# Tuning a nanobody against RraB

The starting design is a 124-residue nanobody that sits across a helix and the edge of a β-sheet on its target, the ribonuclease E inhibitor RraB from a Chloroflexota bacterium. All structures and outcomes here come from computation, not from experiment.

Target sequence: MGWLFRKKPAASGTAAMDSMVLGQLHKAGSDLAQPHEVDNFLYFPDETTARLAADRLRTSSNTVDVAPGAKGRDWCLKAVVVVIPTPQNIAEMRARMEAVAHALKGDYDGWGAPIVPKP

Starting nanobody: QVKLEESGGGLVQAGGSLRLSCAASERTFGIATMAWFRQAPGAEREFVAVIFLVVGFPYYADSVKGRFTISRDNAKVTVYLQMNNLKREDTAVYFCAVSSYIPASPSERLFDYWGQGTQVTVSS

Modelled complex:
Amino acid sequence: MGWLFRKKPAASGTAAMDSMVLGQLHKAGSDLAQPHEVDNFLYFPDETTARLAADRLRTSSNTVDVAPGAKGRDWCLKAVVVVIPTPQNIAEMRARMEAVAHALKGDYDGWGAPIVPKP
Amino acid sequence: QVKLEESGGGLVQAGGSLRLSCAASERTFGIATMAWFRQAPGAEREFVAVIFLVVGFPYYADSVKGRFTISRDNAKVTVYLQMNNLKREDTAVYFCAVSSYIPASPSERLFDYWGQGTQVTVSS
Repeated sequence: MGWLFRKKPAASGTAAMDSMVLGQLHKAGSDLAQPHEVDNFLYFPDETTARLAADRLRTSSNTVDVAPGAKGRDWCLKAVVVVIPTPQNIAEMRARMEAVAHALKGDYDGWGAPIVPKP
Repeated sequence: QVKLEESGGGLVQAGGSLRLSCAASERTFGIATMAWFRQAPGAEREFVAVIFLVVGFPYYADSVKGRFTISRDNAKVTVYLQMNNLKREDTAVYFCAVSSYIPASPSERLFDYWGQGTQVTVSS
């Protein structure tokens, strides 16, 4: 279930979207020099697979949670990564999520971050 | 906690226009993102448009670019979807959604609160 705005062009899609969202986060009042708790969502065809993915991501995530997906026939993995949201750090995070999803025949559905105000 | 109420749906001829409204319950301007999704009969819910709060920056699904406009009235905690040049393919239940997060994808999981939906039907 690929929900990445249903776009496929990597050159104008994911990297450009990440940069735009980081810009919006900054304009919304976030201090991008501070760590953010970044939510990542992955989907897998069954619970066993989702829990294997959670095990792989636990070493690089602050929390991982597995729950049934809204559709009822897939499983959602929420991985929260605390990171200073530079373009490089977000790209490395995305690549890690995509690699785990690909390896276990799941889908990486994307990320989001809260606003972290300047001190 | 946050209640969202959509309005403005109805029956309209192809080529026509509708304006949807979504009013949020009394909540401070801690909401970072407001969006519209839609679900056609027999289909999965799909992203339509999003507006990021502070500068009012909009982003649209390709299928609606140039025809739909999302906007926000900061004074009323309300989001709007102006839908022009409507097509039969736009027939769906339209849902308003809000998030305290800045989403980097149209994932429904990134939106915290949802309205109950308003029906839009486009006839030929």

Residues are numbered sequentially along each chain, without an antibody numbering scheme.

The binder's CDR2 loop rests on the helix, against target residues M17, M20, Q24, K27 and A28. CDR3 runs along the sheet, where its I102 and A104 form backbone hydrogen bonds with the target's A113 and W111. In the framework, E44 makes a salt bridge with target K71.

Each candidate mutates the best binder so far, called the parent, and is compared with it.

## Y101→R

In CDR3, Y101 hydrogen-bonds to the target's D39 and lies against its G112, A113 and P114. Provided Y101→R is present, the binder's hold on the target is predicted to tighten.

Arginine keeps that packing and forms a salt bridge with D39, although binder F57 and Y59 ease away from the helix's methionines. A full positive charge probably suits the aspartate better than a neutral hydroxyl does. This candidate becomes the parent.

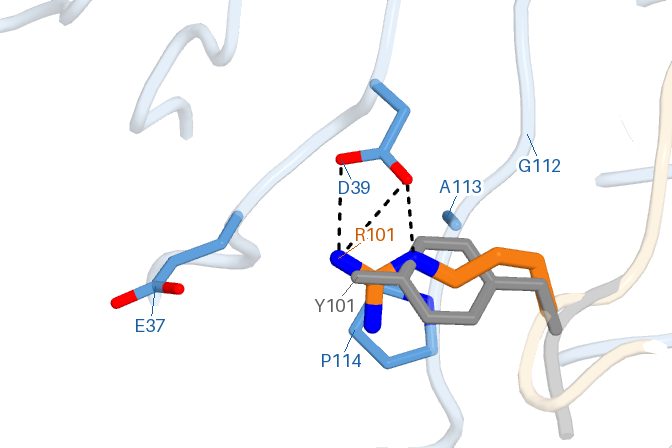
Y101→R, with the old side chain in gray, the new one in orange and target residues E37, D39, G112, A113 and P114 in blue. Dashes in these pictures mark polar contacts in a single prediction; the text counts only contacts that most of the models share.

## Y59→F and S105→A

CDR2's Y59 only grazes target M17, while CDR3's S105 hydrogen-bonds to the backbone of target D109. The double mutant's affinity is estimated to be close to that of the parent, which stays.

F59 now meets the target's W3 and M20, and A105 meets its F5. These greasy contacts may offset the lost hydrogen bond, but the two mutations cannot be judged separately.

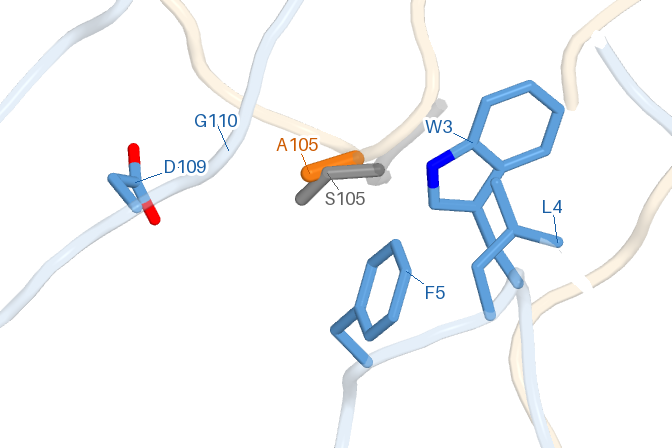
S105→A beside target W3, L4, F5, D109 and G110.

## R101→K

The parent's R101 pairs with the target's D39 and lies along its G112 to P114. The bottom line on R101→K is that predicted binding is essentially unaffected, so arginine stays.

Lysine reproduces both the salt bridge and the packing. This suggests that the site needs a positive charge on a long, flexible chain more than it needs arginine's particular shape.

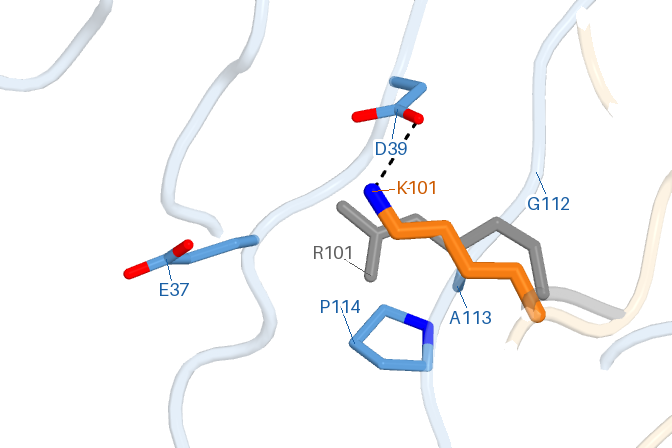
R101→K with target D39 and G112 to P114.

## I102→T

Binder I102 nestles against target L25 and I115 while its backbone bonds to A113. Modelled binding after I102→T is sharply reduced, and the mutation is dropped.

Threonine keeps the backbone bond and the L25 contact but loses I115, and binder F57 parts from target Q24. A shorter, polar side chain probably fills this hydrophobic patch poorly.

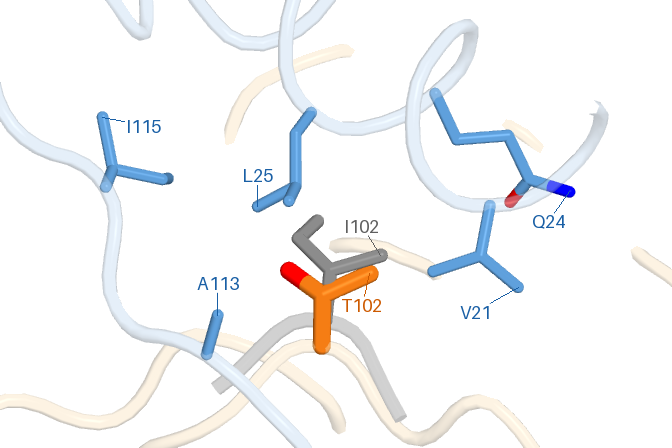
I102→T among target V21, Q24, L25, A113 and I115.

## F57→G

CDR2's F57 leans on Q24 of the target helix. If F57→G is engineered into this binder, the target is expected to find it a looser partner. The parent keeps phenylalanine.

Glycine hardly reaches Q24. Elsewhere, binder A104 loses target V21 and binder V50 picks up target W3. Removing the side chain may cost helix contact and also make the loop floppier.

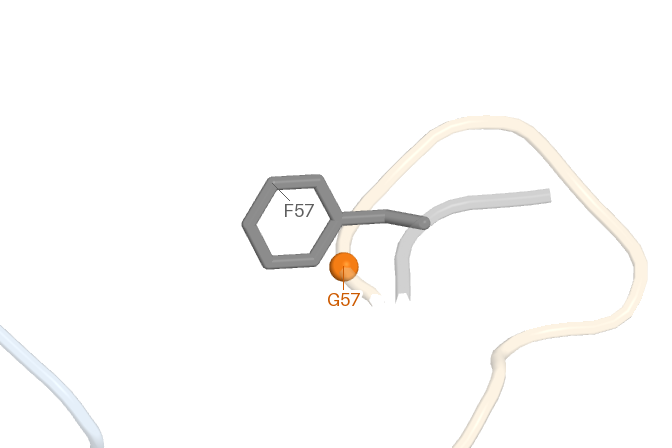
F57→G, with the old binder laid onto the new pose.

## A104→L

Binder A104 sits against target V21 and W111, bonding backbone to backbone with the latter. In the prediction, the A104→L variant engages the target far less strongly than the parent does, and it is set aside.

Leucine retains those contacts and adds target M17, but binder L110 loses its contact with W111. The likely problem is that extra bulk disturbs how CDR3 seats on the sheet.

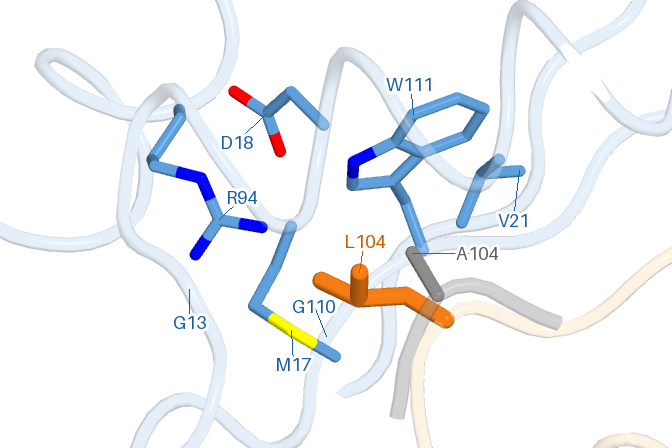
A104→L near target M17, D18, V21, G110 and W111.

## R101→N

Binder R101 supplies the salt bridge to target D39. With R101→N in place, the binder's hold is predicted to loosen, so the parent stands.

Asparagine still touches target G112 to P114, but it offers D39 only a neutral hydrogen bond, as tyrosine did. That points to charge as the useful feature.

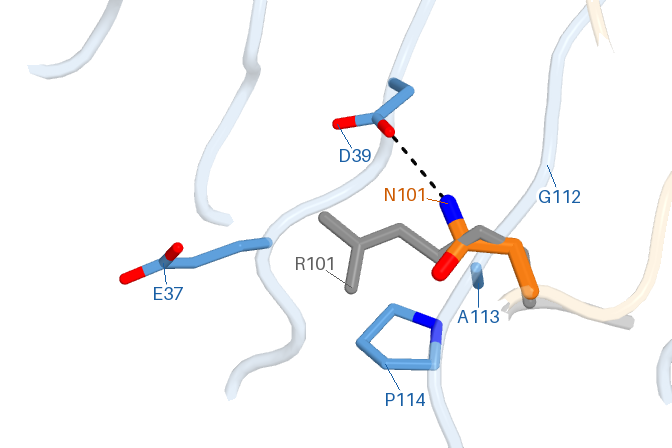
R101→N with target E37, D39 and G112 to P114.

## F52→Y

In CDR2, F52 rests against target Q24. The F52→Y variant's affinity is estimated to be about level with the parent's, and it is not adopted.

Tyrosine keeps Q24 and also reaches target M20. Its hydroxyl gains no hydrogen bond across the interface, which may be why the two rings behave alike.

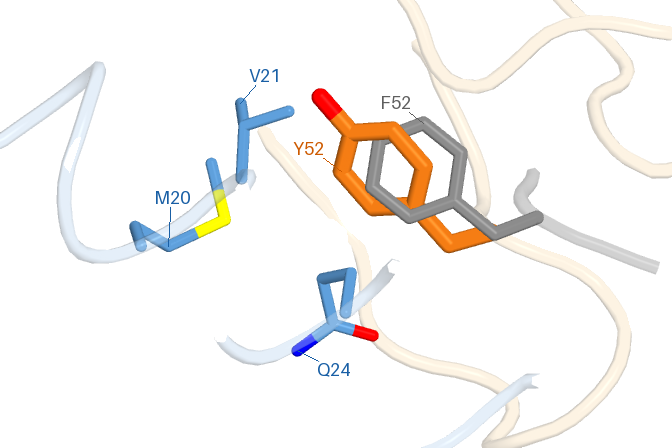
F52→Y beside target M20, V21 and Q24.

## R101→W

Binder R101 combines its charge pairing at target D39 with packing on G112 to P114. For R101→W, the computed bottom line is much poorer binding. Arginine remains.

Tryptophan touches the same residues but makes no salt bridge, and the binder shifts on the target. The missing charge and the bulky, rigid ring probably both contribute.

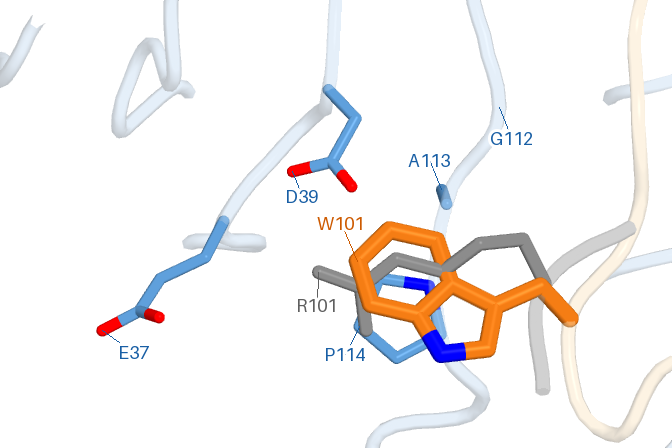
R101→W against target D39, G112, A113 and P114.

## A104→P

Binder A104 touches target V21 and shares a backbone hydrogen bond with target W111. Predicted binding after A104→P is greatly reduced, and alanine is retained.

The model cannot place this binder reliably, so there are no new contacts to read. Proline lacks a backbone NH and restricts the chain, which plausibly disrupts pairing with the target strand.

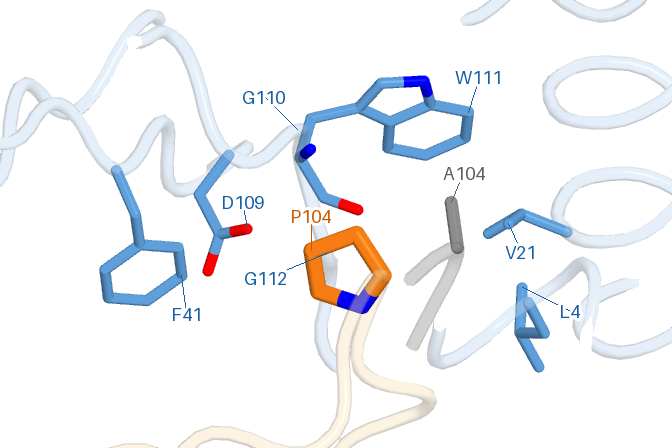
A104→P with target V21, F41 and D109 to G112.

## F52→Q and S105→K

Binder F52 contacts target Q24, and binder S105 bonds to the backbone of target D109. If both mutations are built in, the target is expected to find the binder much the same partner. Neither is carried forward.

Q52 merely brushes target Q24, A28 and I115, and K105 skims target Y108, D109 and W111. Neither original side chain seems essential, though one mutation could be masking the other.

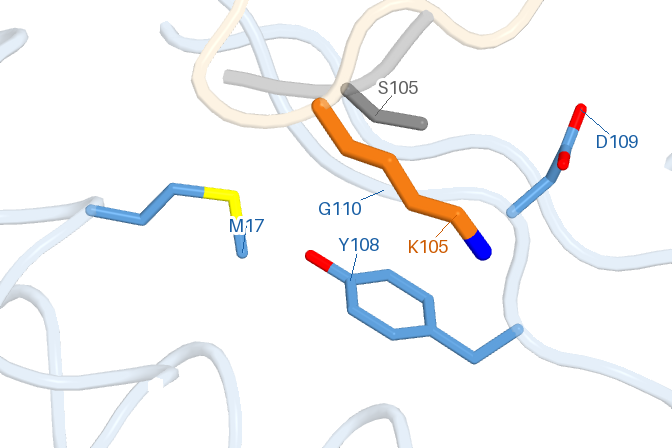
S105→K near target M17, Y108, D109 and G110.

## V55→W

CDR2's V55 lies against K27 on the target helix. As modelled, the V55→W variant engages the target less strongly than the parent, and it is discarded.

Tryptophan still touches K27 and gains no other partner. The contacts do not explain the loss, though so large a ring may be awkward to accommodate.

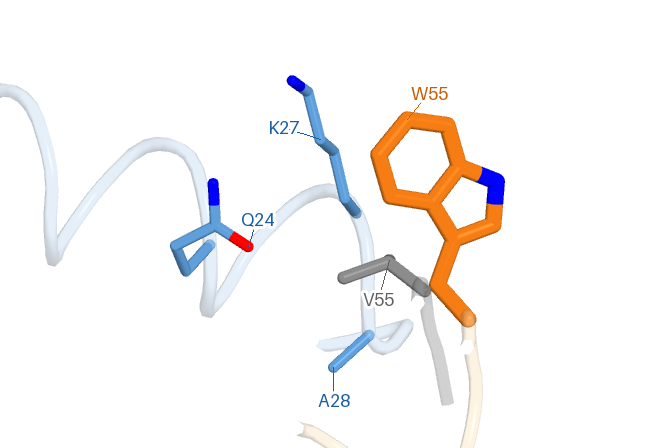
V55→W beside target Q24, K27 and A28.

## F57→E

The ring of binder F57 sits on target Q24. Provided F57→E is present, the binder's predicted grip stays about the same, and the parent is unchanged.

Glutamate hydrogen-bonds to Q24 and forms a salt bridge with target K27. Set beside the glycine result, this suggests that the position benefits from a side chain that reaches the helix, through either packing or polar bonds.

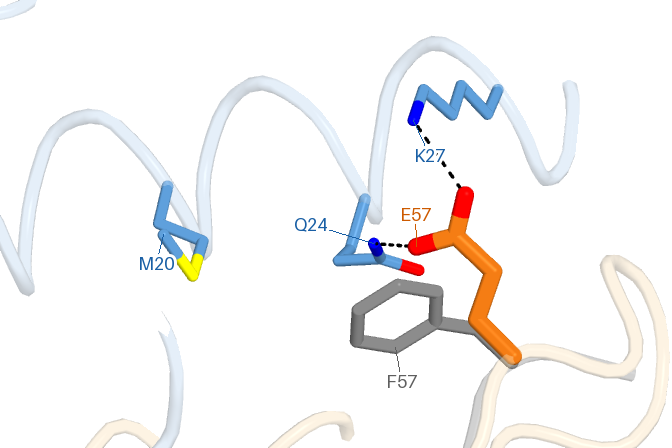
F57→E with target M20, Q24 and K27.

## V55→T and R109→E

Binder V55 touches target K27, while CDR3's R109 lies across target F41, Y43 and C76. This variant's affinity is estimated to be higher than the parent's, so both mutations are carried forward.

T55 keeps K27, adds target A28 and hydrogen-bonds to target Q24. E109 preserves arginine's packing and bonds to the backbone of target A70. Binder F57 and Y59 also regain the helix's methionines. Adding hydrogen bonds without giving up packing may explain the gain, but neither mutation can be credited alone.

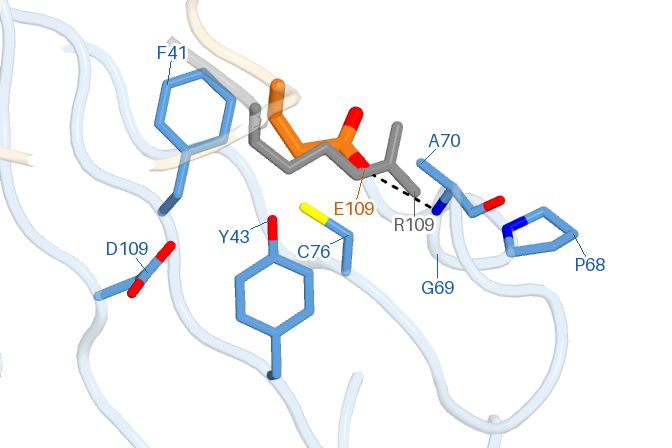
R109→E among target F41, Y43, A70 and C76.

## L110→Q

CDR3's L110 covers target F41, W111 and G112. The bottom line on L110→Q is improved predicted binding, and it joins the parent.

Glutamine stays against F41 and hydrogen-bonds to the W111 backbone. Nearby, binder S105 switches from the backbone of target D109 to its side chain, and binder E108 meets target A70. A polar tip probably suits the backbone groups of this strand better than leucine does.

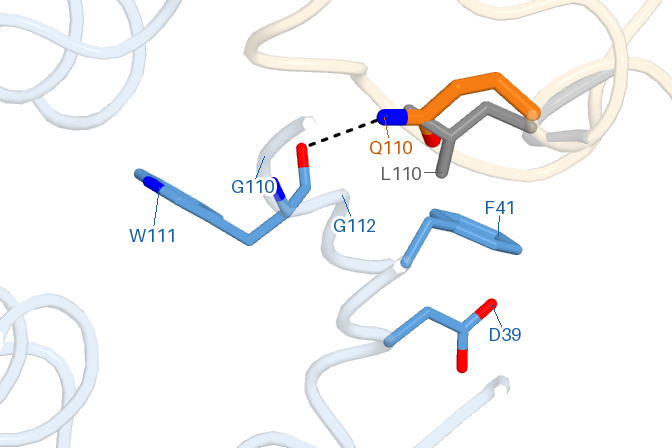
L110→Q with target D39, F41 and G110 to G112.

## Q110→H

Binder Q110 touches target F41 and bonds to the backbone of target W111. Computed binding after Q110→H is about unchanged, so glutamine stays.

Histidine lies against F41 and W111 without that hydrogen bond, so the bond appears dispensable. Ring packing may compensate, or polarity itself may be what both residues offer over leucine.

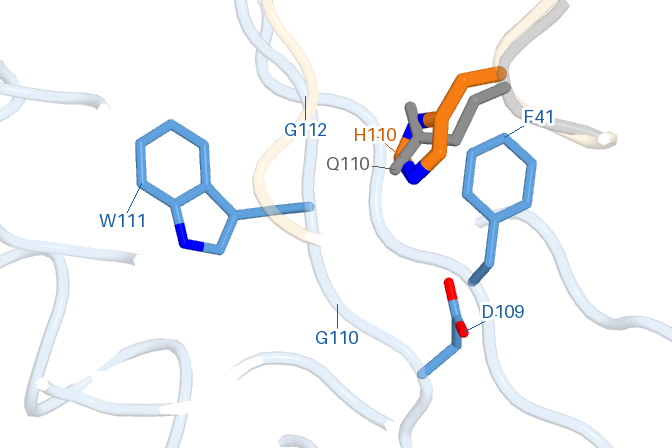
Q110→H beside target F41 and D109 to G112.

## The design with V55→T, Y101→R, R109→E and L110→Q

The best design overall carries these four mutations. It is predicted to bind far better than the starting nanobody, and its interface is modelled with confidence.

Final sequence: QVKLEESGGGLVQAGGSLRLSCAASERTFGIATMAWFRQAPGAEREFVAVIFLVTGFPYYADSVKGRFTISRDNAKVTVYLQMNNLKREDTAVYFCAVSSRIPASPSEEQFDYWGQGTQVTVSS

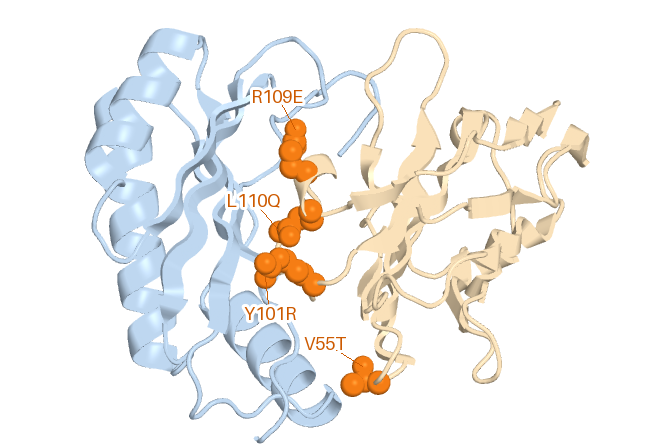
The whole final complex, with the target in pale blue, the binder in pale orange and the side chains that differ from the start as orange spheres.

## What RraB wants from a binder

The predictions favor a CDR3 that pairs its backbone with the target strand from W111 to A113. Along it, they favor a long, positive side chain at binder position 101 to meet target D39, a hydrophobic isoleucine at 102 against target L25 and I115, and a small alanine at 104. At binder position 110, glutamine or histidine combines polarity with packing on target F41.

Binder T55 and E109 are favored as a pair, bonding to target Q24 and A70. Binder position 57 can engage the helix with either phenylalanine or glutamate, while 52, 59 and 105 appear tolerant of the mutations tried.

The largest predicted penalties come from tryptophan at 101, threonine at 102, and leucine or proline at 104. Asparagine at 101, glycine at 57 and tryptophan at 55 are also best avoided.